# Mutating a minibinder against a Cyclobacterium YdeI/OmpD-associated protein

The target was the Cyclobacterium protein annotated as "Bacteriocin-protection, YdeI or OmpD-Associated", or possibly one domain of it.

Target sequence: MADSWNRANPPLENMVVHPYVTPLVDQLKVLEKFPGKGGWTYVSLPEVPYENRFPFGMLRVCGSLDGYELGTVRLMPKGKRELFLPVNAGIRKALGKEAGAEVRVKLYKVPTPTAIPEELLACFRDSPGSLERFRSLSLQKQTLYLEDMEDAKTPEKQAAVILRLLRLLEKLSS

Starting binder, 64 residues: QEYSDEEIRLARYLKAFNDDVSEEAILRFLEKNGGSTTELMKEIFENGEPKISAIFEAIEDFVQ

A model of the two together, with the target as the first chain:
Amino acid sequence: MADSWNRANPPLENMVVHPYVTPLVDQLKVLEKFPGKGGWTYVSLPEVPYENRFPFGMLRVCGSLDGYELGTVRLMPKGKRELFLPVNAGIRKALGKEAGAEVRVKLYKVPTPTAIPEELLACFRDSPGSLERFRSLSLQKQTLYLEDMEDAKTPEKQAAVILRLLRLLEKLSS
Amino acid sequence: QEYSDEEIRLARYLKAFNDDVSEEAILRFLEKNGGSTTELMKEIFENGEPKISAIFEAIEDFVQ
């Protein structure tokens, strides 16, 4: 039983294992389908607390559906502070399931980044006062950009995040 | 391309509702056709999924 956790959710190298890492969700859920064009499939997660500090109302999670690993994904608001997990066609194909079927949902919160990555820190060093202005942003805004940096998997995407942030910070300096 | 924080927020939210349209296509649509993103978000929260569906019909027409 303990080994299945590590196989499904292997520790990331250099990741500090927090003693309070418990599942946000570990339940059977029914795949639901939004009515209308496109027929989006999802699971409702009302038990996950919504917090105003979530960037864009979204919460980064990881885990699995029926043991199929999701990687890092986001829970999304569907109005009235209720969160849901989109279950796209690729996932449904891997599960062999469609709306109406049950899935075992096991999800964990992805740790909120607190360190400024070196790529961004170097840019702050080249722009006097920018680090102080970044730290003066709301915690939600700081979290937004740190998460965007973690999610940016190419140099081009990283540069786009940095440029948007630096432009915001320049406006604050006037 | 340079997009406002509000456009990025809305595009990321909208992306959750459509597997086929890229986030970049949504962003380009919002930049050219979104008007006030604050007003659009209000309409989405007030009208829900019918408004989201209408937005994606418009995005699909825009990207043709």

Every structure and every effect on binding described here was computed, not measured.

## Round 1: I8→V

Predicted binding strength for the I8→V variant seemed level with the running best, at this point the starting design. The mutation trimmed one carbon from a branched hydrophobic side chain in the binder's first helix. Neither version could be placed reliably on the target, so there were no trustworthy contacts to compare. I8 stayed.

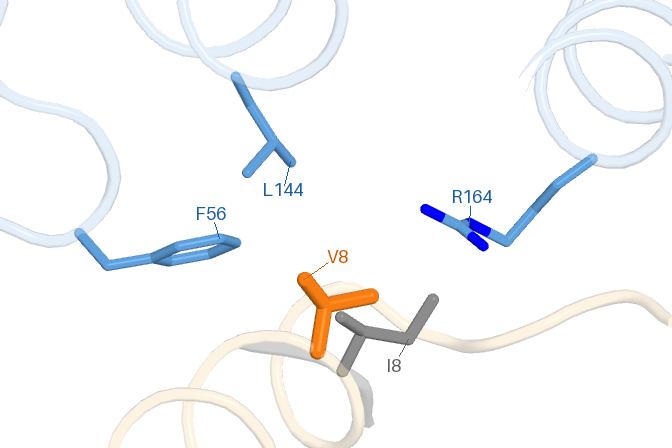
I8→V near target F56, L144 and R164, with the old side chain in gray, the new one in orange and target residues in blue. These views use one predicted model apiece and draw its polar contacts as dashes; the discussion ignores those that don't recur across predictions.

## Round 2: D5→E

As a variant of the running best, D5→E was predicted to be about as effective a binder. Glutamate kept the negative charge at this helix 1 position and added a methylene of reach. The binding orientation remained uncertain, and the mutation was dropped.

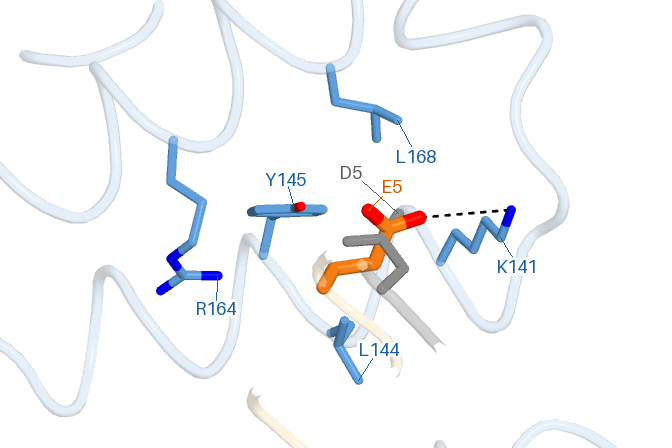
D5→E with target K141, L144, Y145, R164 and L168.

## Round 3: D5→A

Going by the prediction, I'd call D5→A neutral for binding. This time the carboxylate was removed altogether, leaving a methyl group that generally suits helices. The binder still had no well-defined place on the target, and D5 was retained.

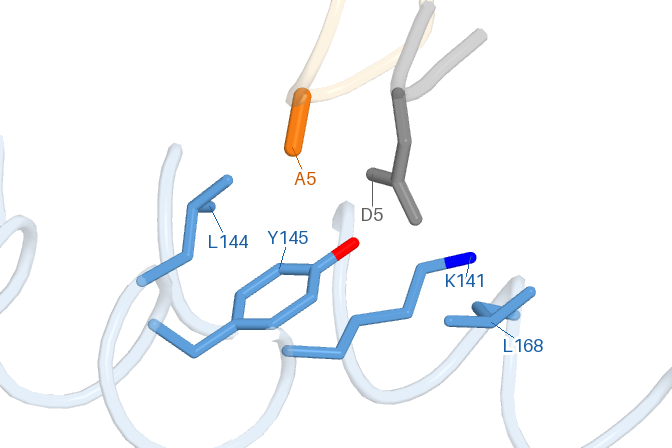
D5→A with target K141, L144, Y145 and L168.

## Round 4: E60→D

The E60→D variant roughly kept its computed affinity. It shortened an acidic side chain in binder helix 4. Aspartate is usually a poorer helix former than glutamate, but no cost showed between two designs that both lacked a settled binding mode. E60 stayed.

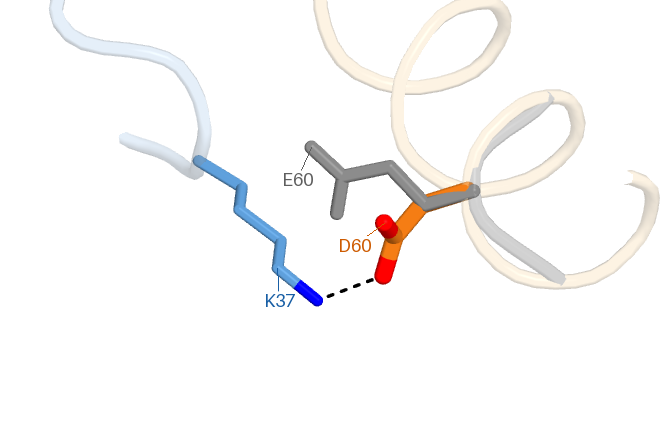
E60→D with target K37, the old binder superimposed on the new pose.

## Round 5: E2→Q

Modelled binding strength for E2→Q looked much the same as for the running best. An amide of similar size replaced the acid in the binder's N-terminal loop, removing a negative charge. The complex remained too uncertain to read, and the mutation was not kept.

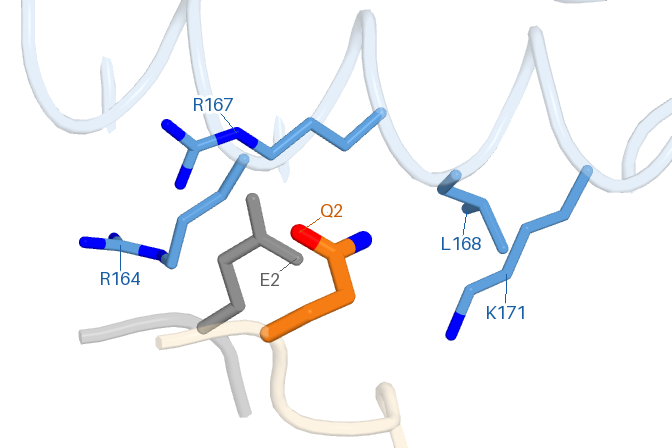
E2→Q with target R164, R167, L168 and K171.

## Round 6: E2→D

Made on the running best, E2→D gave a roughly equivalent binder in the prediction. The same loop position now kept its charge and lost some length. Again no dependable interface emerged, so E2 remained.

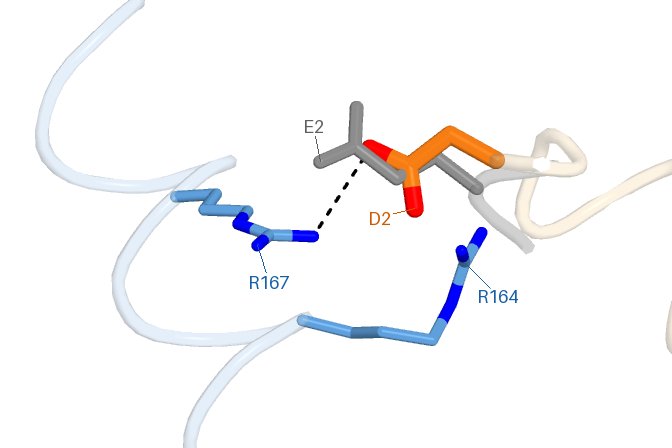
E2→D with target R164 and R167.

## Round 7: E57→Q

I'd rate E57→Q neutral for predicted binding. It neutralized an acid on binder helix 4 while preserving its shape. Neither side chain could be assigned target partners with confidence, and the starting design carried on.

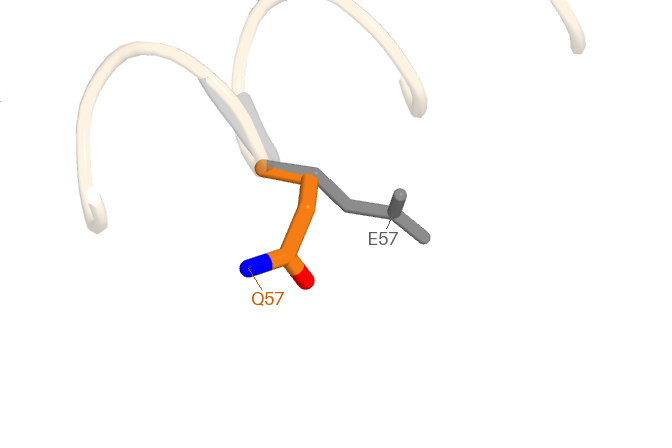
E57→Q, with the old binder overlaid on the new pose and no target residue near enough to draw.

## Round 8: Y3→E

The Y3→E variant more or less held its predicted affinity. Trading an aromatic ring for an acid was a substantial chemical change in the binder's N-terminal loop, yet the placement was unresolved before and after. Y3 stayed.

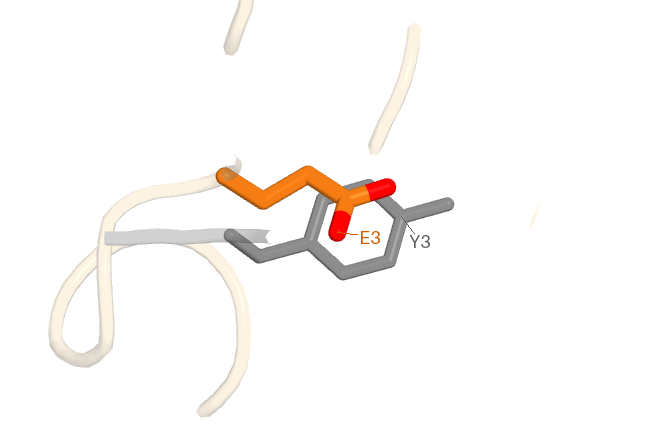
Y3→E, with no target residue close enough to show.

## Round 9: Y13→G

Computed binding strength for Y13→G came out lower than for the running best. The mutation stripped a whole aromatic side chain from binder helix 1. Glycine offers little packing surface and tends to loosen helices, and either effect could have mattered, but there were no reliable contacts to explain the loss. Y13 was retained.

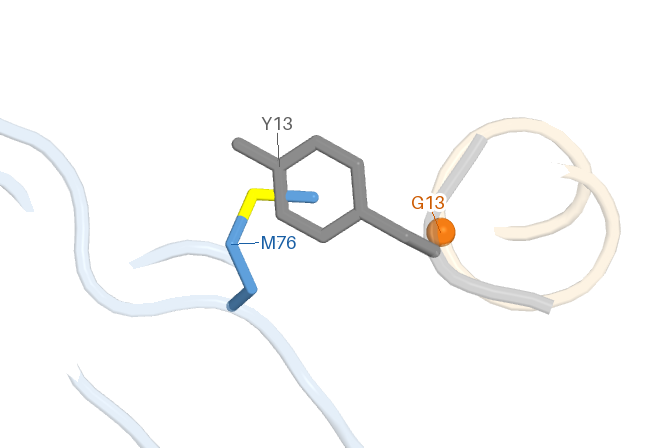
Y13→G with target M76, the old binder superimposed on the new pose.

## Round 10: S53→D

As a variant of the running best, S53→D was predicted to be a stronger binder. With serine at this helix 4 position, the binder had lacked a credible placement, and with aspartate it had one. D53 lay against target G36, K37 and W40, and hydrogen-bonded to W40 and to the backbone of K37 and G38.

Glycine-rich loops can cradle a carboxylate with their backbone NH groups. My reading is that aspartate supplied a charged, two-oxygen acceptor that the short serine hydroxyl could not match, anchoring the binder on this loop. S53→D became the running best.

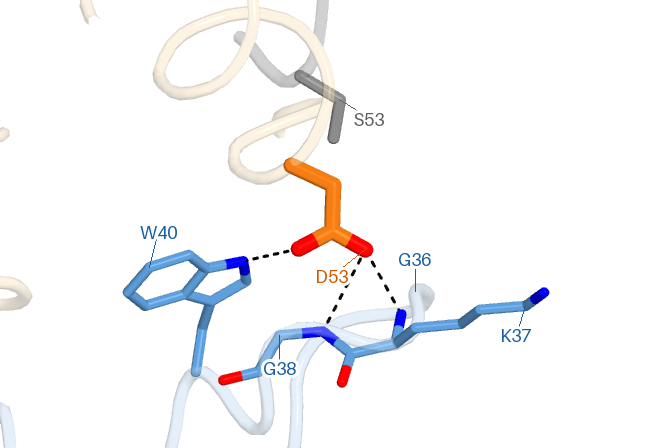
S53→D with target G36, K37, G38 and W40.

## Round 11: D19→K

I'd call D19→K a heavy loser for predicted binding. In the loop after binder helix 1, D19 had rested against target N88 and hydrogen-bonded both to it and to the backbone of G90. With lysine, the complex lost its well-defined arrangement.

Target G90 sat near the start of a helix, where exposed backbone NH groups commonly welcome an acid. Lysine's charged amine cannot accept hydrogen bonds, so the mutation probably removed an anchor. D19 stayed.

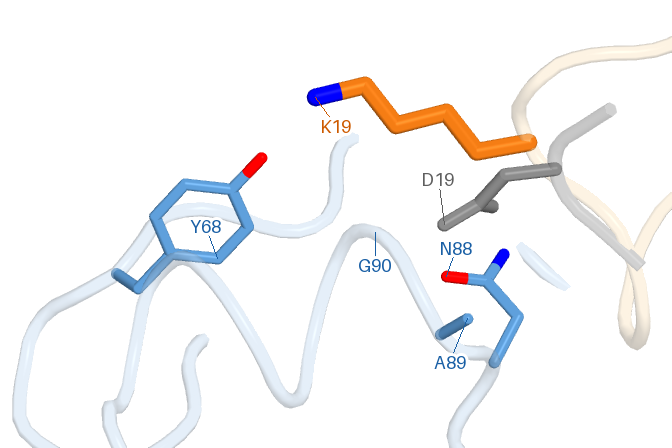
D19→K with target Y68, N88, A89 and G90.

## Round 12: Y13→R

The Y13→R variant lost a great deal of modelled affinity. From helix 1, Y13 had nestled against M76 and F84, hydrophobic residues on the target's strands. The arginine version could no longer be positioned with confidence.

Burying a charge on that patch would be costly. Since glycine had also fared worse here, on the starting design, the simplest inference is that the ring itself was useful. The mutation was discarded.

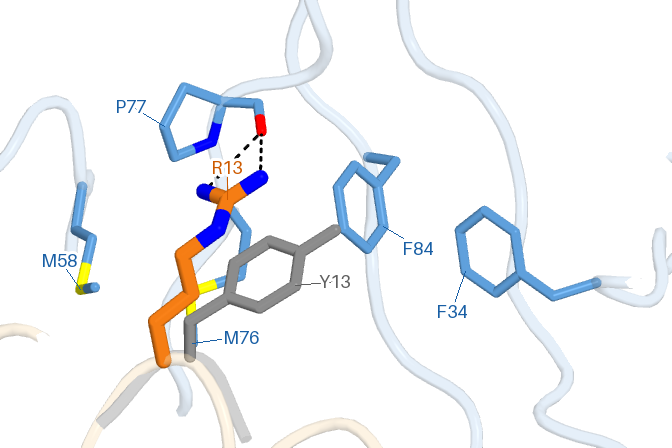
Y13→R with target F34, M58, M76, P77 and F84.

## Round 13: E43→K

Predicted binding strength for E43→K seemed lower than for the running best. Neither side chain at this helix 3 position touched the target consistently. The losses appeared elsewhere: binder I8 left target F56, binder R9 lost its hydrogen bond to that residue's backbone, and binder I52 left target F34.

Reversing the charge may have shifted the binder against a site rich in lysine and arginine, but local contacts did not explain the result. E43 was kept.

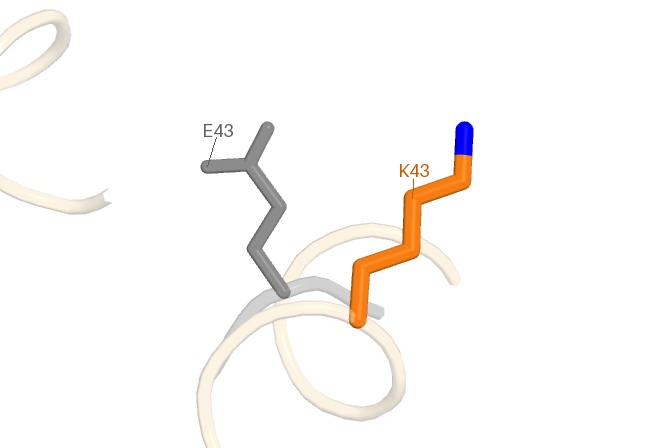
E43→K, with no target residue within drawing distance.

## Round 14: I52→L

Built on the running best, I52→L was computed to be a far stronger binder. Next to D53 in helix 4, isoleucine had contacted target F34 and W40, whereas leucine in this model contacted only W40.

The contacts alone did not account for so large a gain. Leucine branches farther from the backbone and favors helices more, so it may have steadied the segment carrying D53 or fitted the tryptophan better. The running best was now S53→D + I52→L.

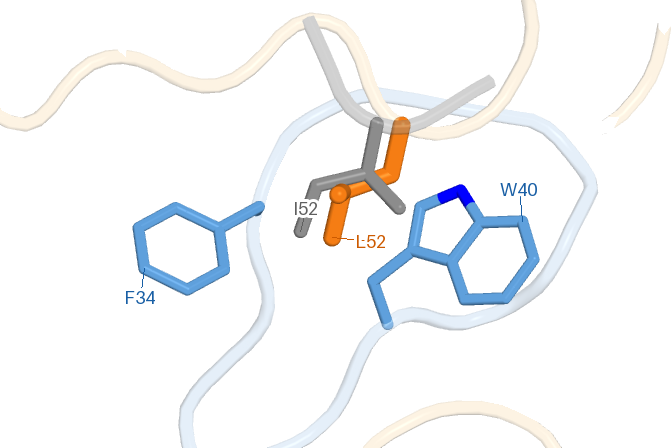
I52→L with target F34 and W40.

## Round 15: R9→M

On the prediction, I'd call R9→M a winner for binding. In helix 1, R9 had leaned on target F56 and hydrogen-bonded to its backbone. Methionine gave up that bond and settled among target P55, F56, M58 and L144. Nearby, binder D5 gained packing against target L144 and Y145, plus a hydrogen bond to Y145. Binder I8 lost contact with target F56, and binder R12 with target M58.

An uncharged side chain plausibly suited this greasy patch better than arginine, though the new D5 contacts may also have contributed. R9→M joined the running best.

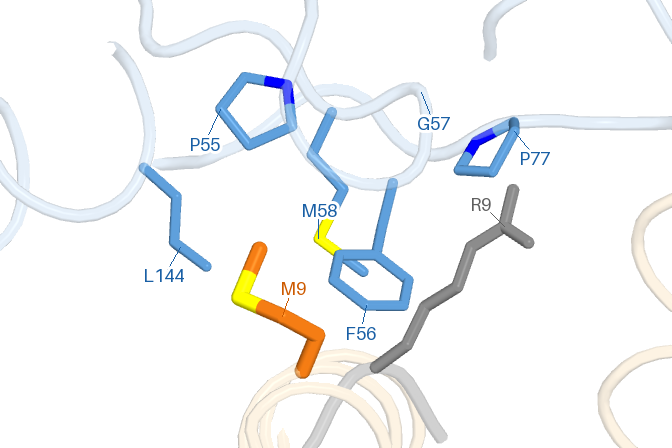
R9→M with target P55, F56, G57, M58, P77 and L144.

## Round 16: M9→F

The M9→F variant lost predicted affinity. Phenylalanine kept target F56 and M58 and reached P77, but let go of P55 and L144. Farther along the binder, Y13, N18 and D19 lost their packing against target M58, W40 and N88, respectively.

Hydrophobicity alone was apparently not enough. I suspect the broad, rigid ring nudged helix 1 and its following loop out of position. M9 stayed.

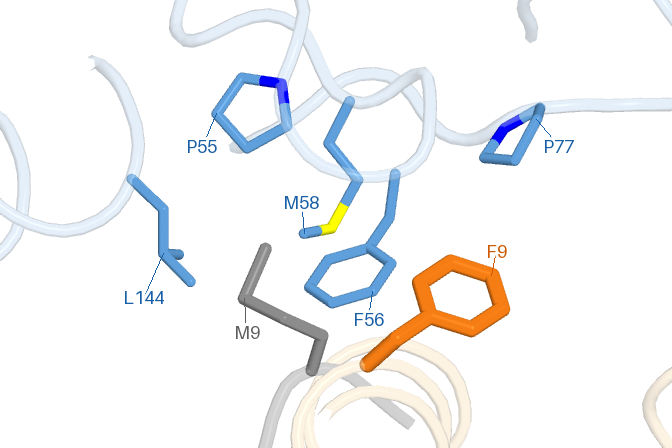
M9→F with target P55, F56, M58, P77 and L144.

## Round 17: F17→L

Modelled binding strength for F17→L appeared about level with the running best. At the end of helix 1, F17 had touched target F34, W40, F84 and P86. Leucine reached only F34 and P86, and binder D19 lost its hydrogen bond to target N88.

A smaller hydrophobe seemed to cover enough of this largely aromatic surface. It brought no clear gain, so F17 was retained.

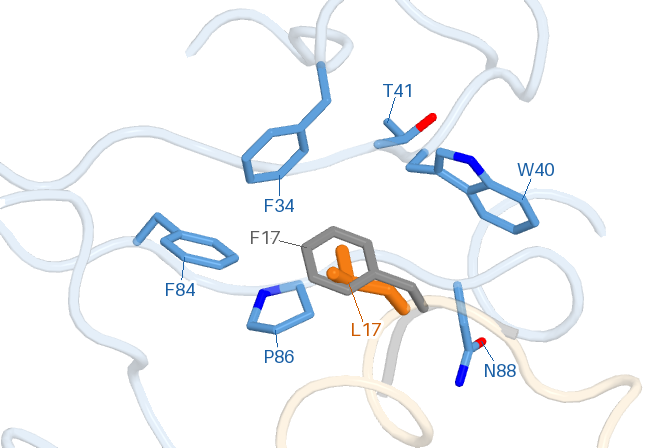
F17→L with target F34, W40, T41, F84, P86 and N88.

## Round 18: M9→A

As a variant of the running best, M9→A was predicted to bind about equally well. Of methionine's partners, alanine kept only target F56. Binder E2 gained contact with target R164, and binder F45 with target M58, while binder R12 escaped a like-charge approach to target R164. Against that, binder D19 lost its hydrogen bond to target N88, and binder I44 left target P77.

These shifts may have cancelled out. The tie also suggested that methionine's earlier benefit owed more to removing arginine than to filling the patch. M9 was kept.

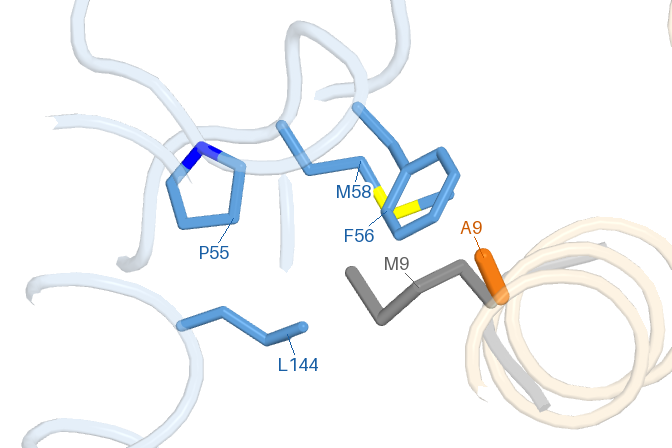
M9→A with target P55, F56, M58 and L144.

## Round 19: E49→I

I'd judge E49→I a loser for predicted binding, by a wide margin. In the loop before binder helix 4, E49 had touched target P35. Isoleucine instead engaged target F34, Y42, K78 and F84. Binder M41 picked up target F54 and P55, and binder L52 picked up target F84. Meanwhile, binder M9 lost target P55 and M58, and binder Y13 lost target F84.

The new hydrophobe seemed to draw the binder into a different seating at the expense of helix 1, so richer local packing came with a poorer interface overall. The mutation was dropped.

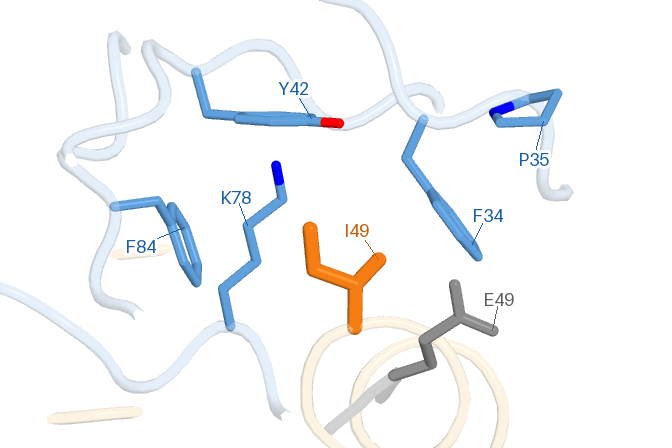
E49→I with target F34, P35, Y42, K78 and F84.

## The final design

The best design overall was R9→M + I52→L + S53→D. It was predicted to bind far better than the start, with a confidently modelled interface.

Final sequence: QEYSDEEIMLARYLKAFNDDVSEEAILRFLEKNGGSTTELMKEIFENGEPKLDAIFEAIEDFVQ

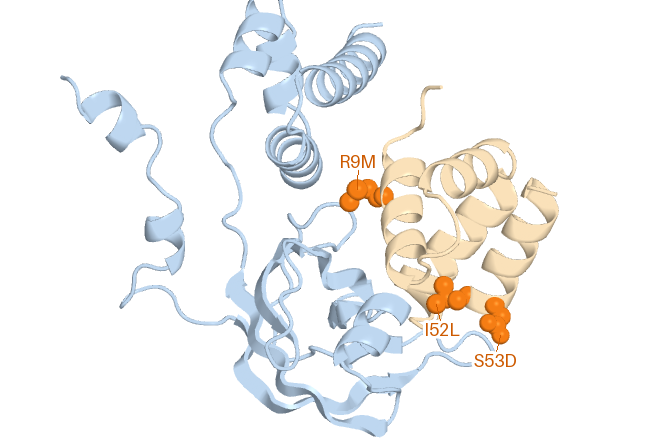
The whole final complex, with the target in pale blue, the binder in pale orange and the side chains that differ from the start as orange spheres.

## What this target wants from a binder

The predictions favored a hydrophobic center flanked by acids that hydrogen-bond to the target's backbone. Aspartate at binder position 53 held the target loop from G36 to W40, and aspartate at 19 held target N88 and G90. Leucine was strongly preferred to isoleucine at binder position 52, where it touched both target F34 and W40 in the final model.

On binder helix 1, the models favored tyrosine at 13, against target M58, M76 and F84, and accepted either phenylalanine or leucine at 17. Position 9, facing target F56, did best with a flexible or small nonpolar residue, methionine or alanine. Binder M41, I44 and F45 extended the packing over target F56 and P77, but were never varied.

The final model also had salt bridges from binder E2 to target R167 and from binder D5 to target K141 and R164. Their value remained uncertain, because those positions were mutated only before the binder had a defined placement.

The predictions argued against arginine or phenylalanine at binder position 9, glycine or arginine at 13, lysine at 19 or 43, and isoleucine at 49. Every positively charged residue introduced lowered predicted binding, and extra hydrophobic bulk fared poorly when it came with the loss of established helix 1 contacts.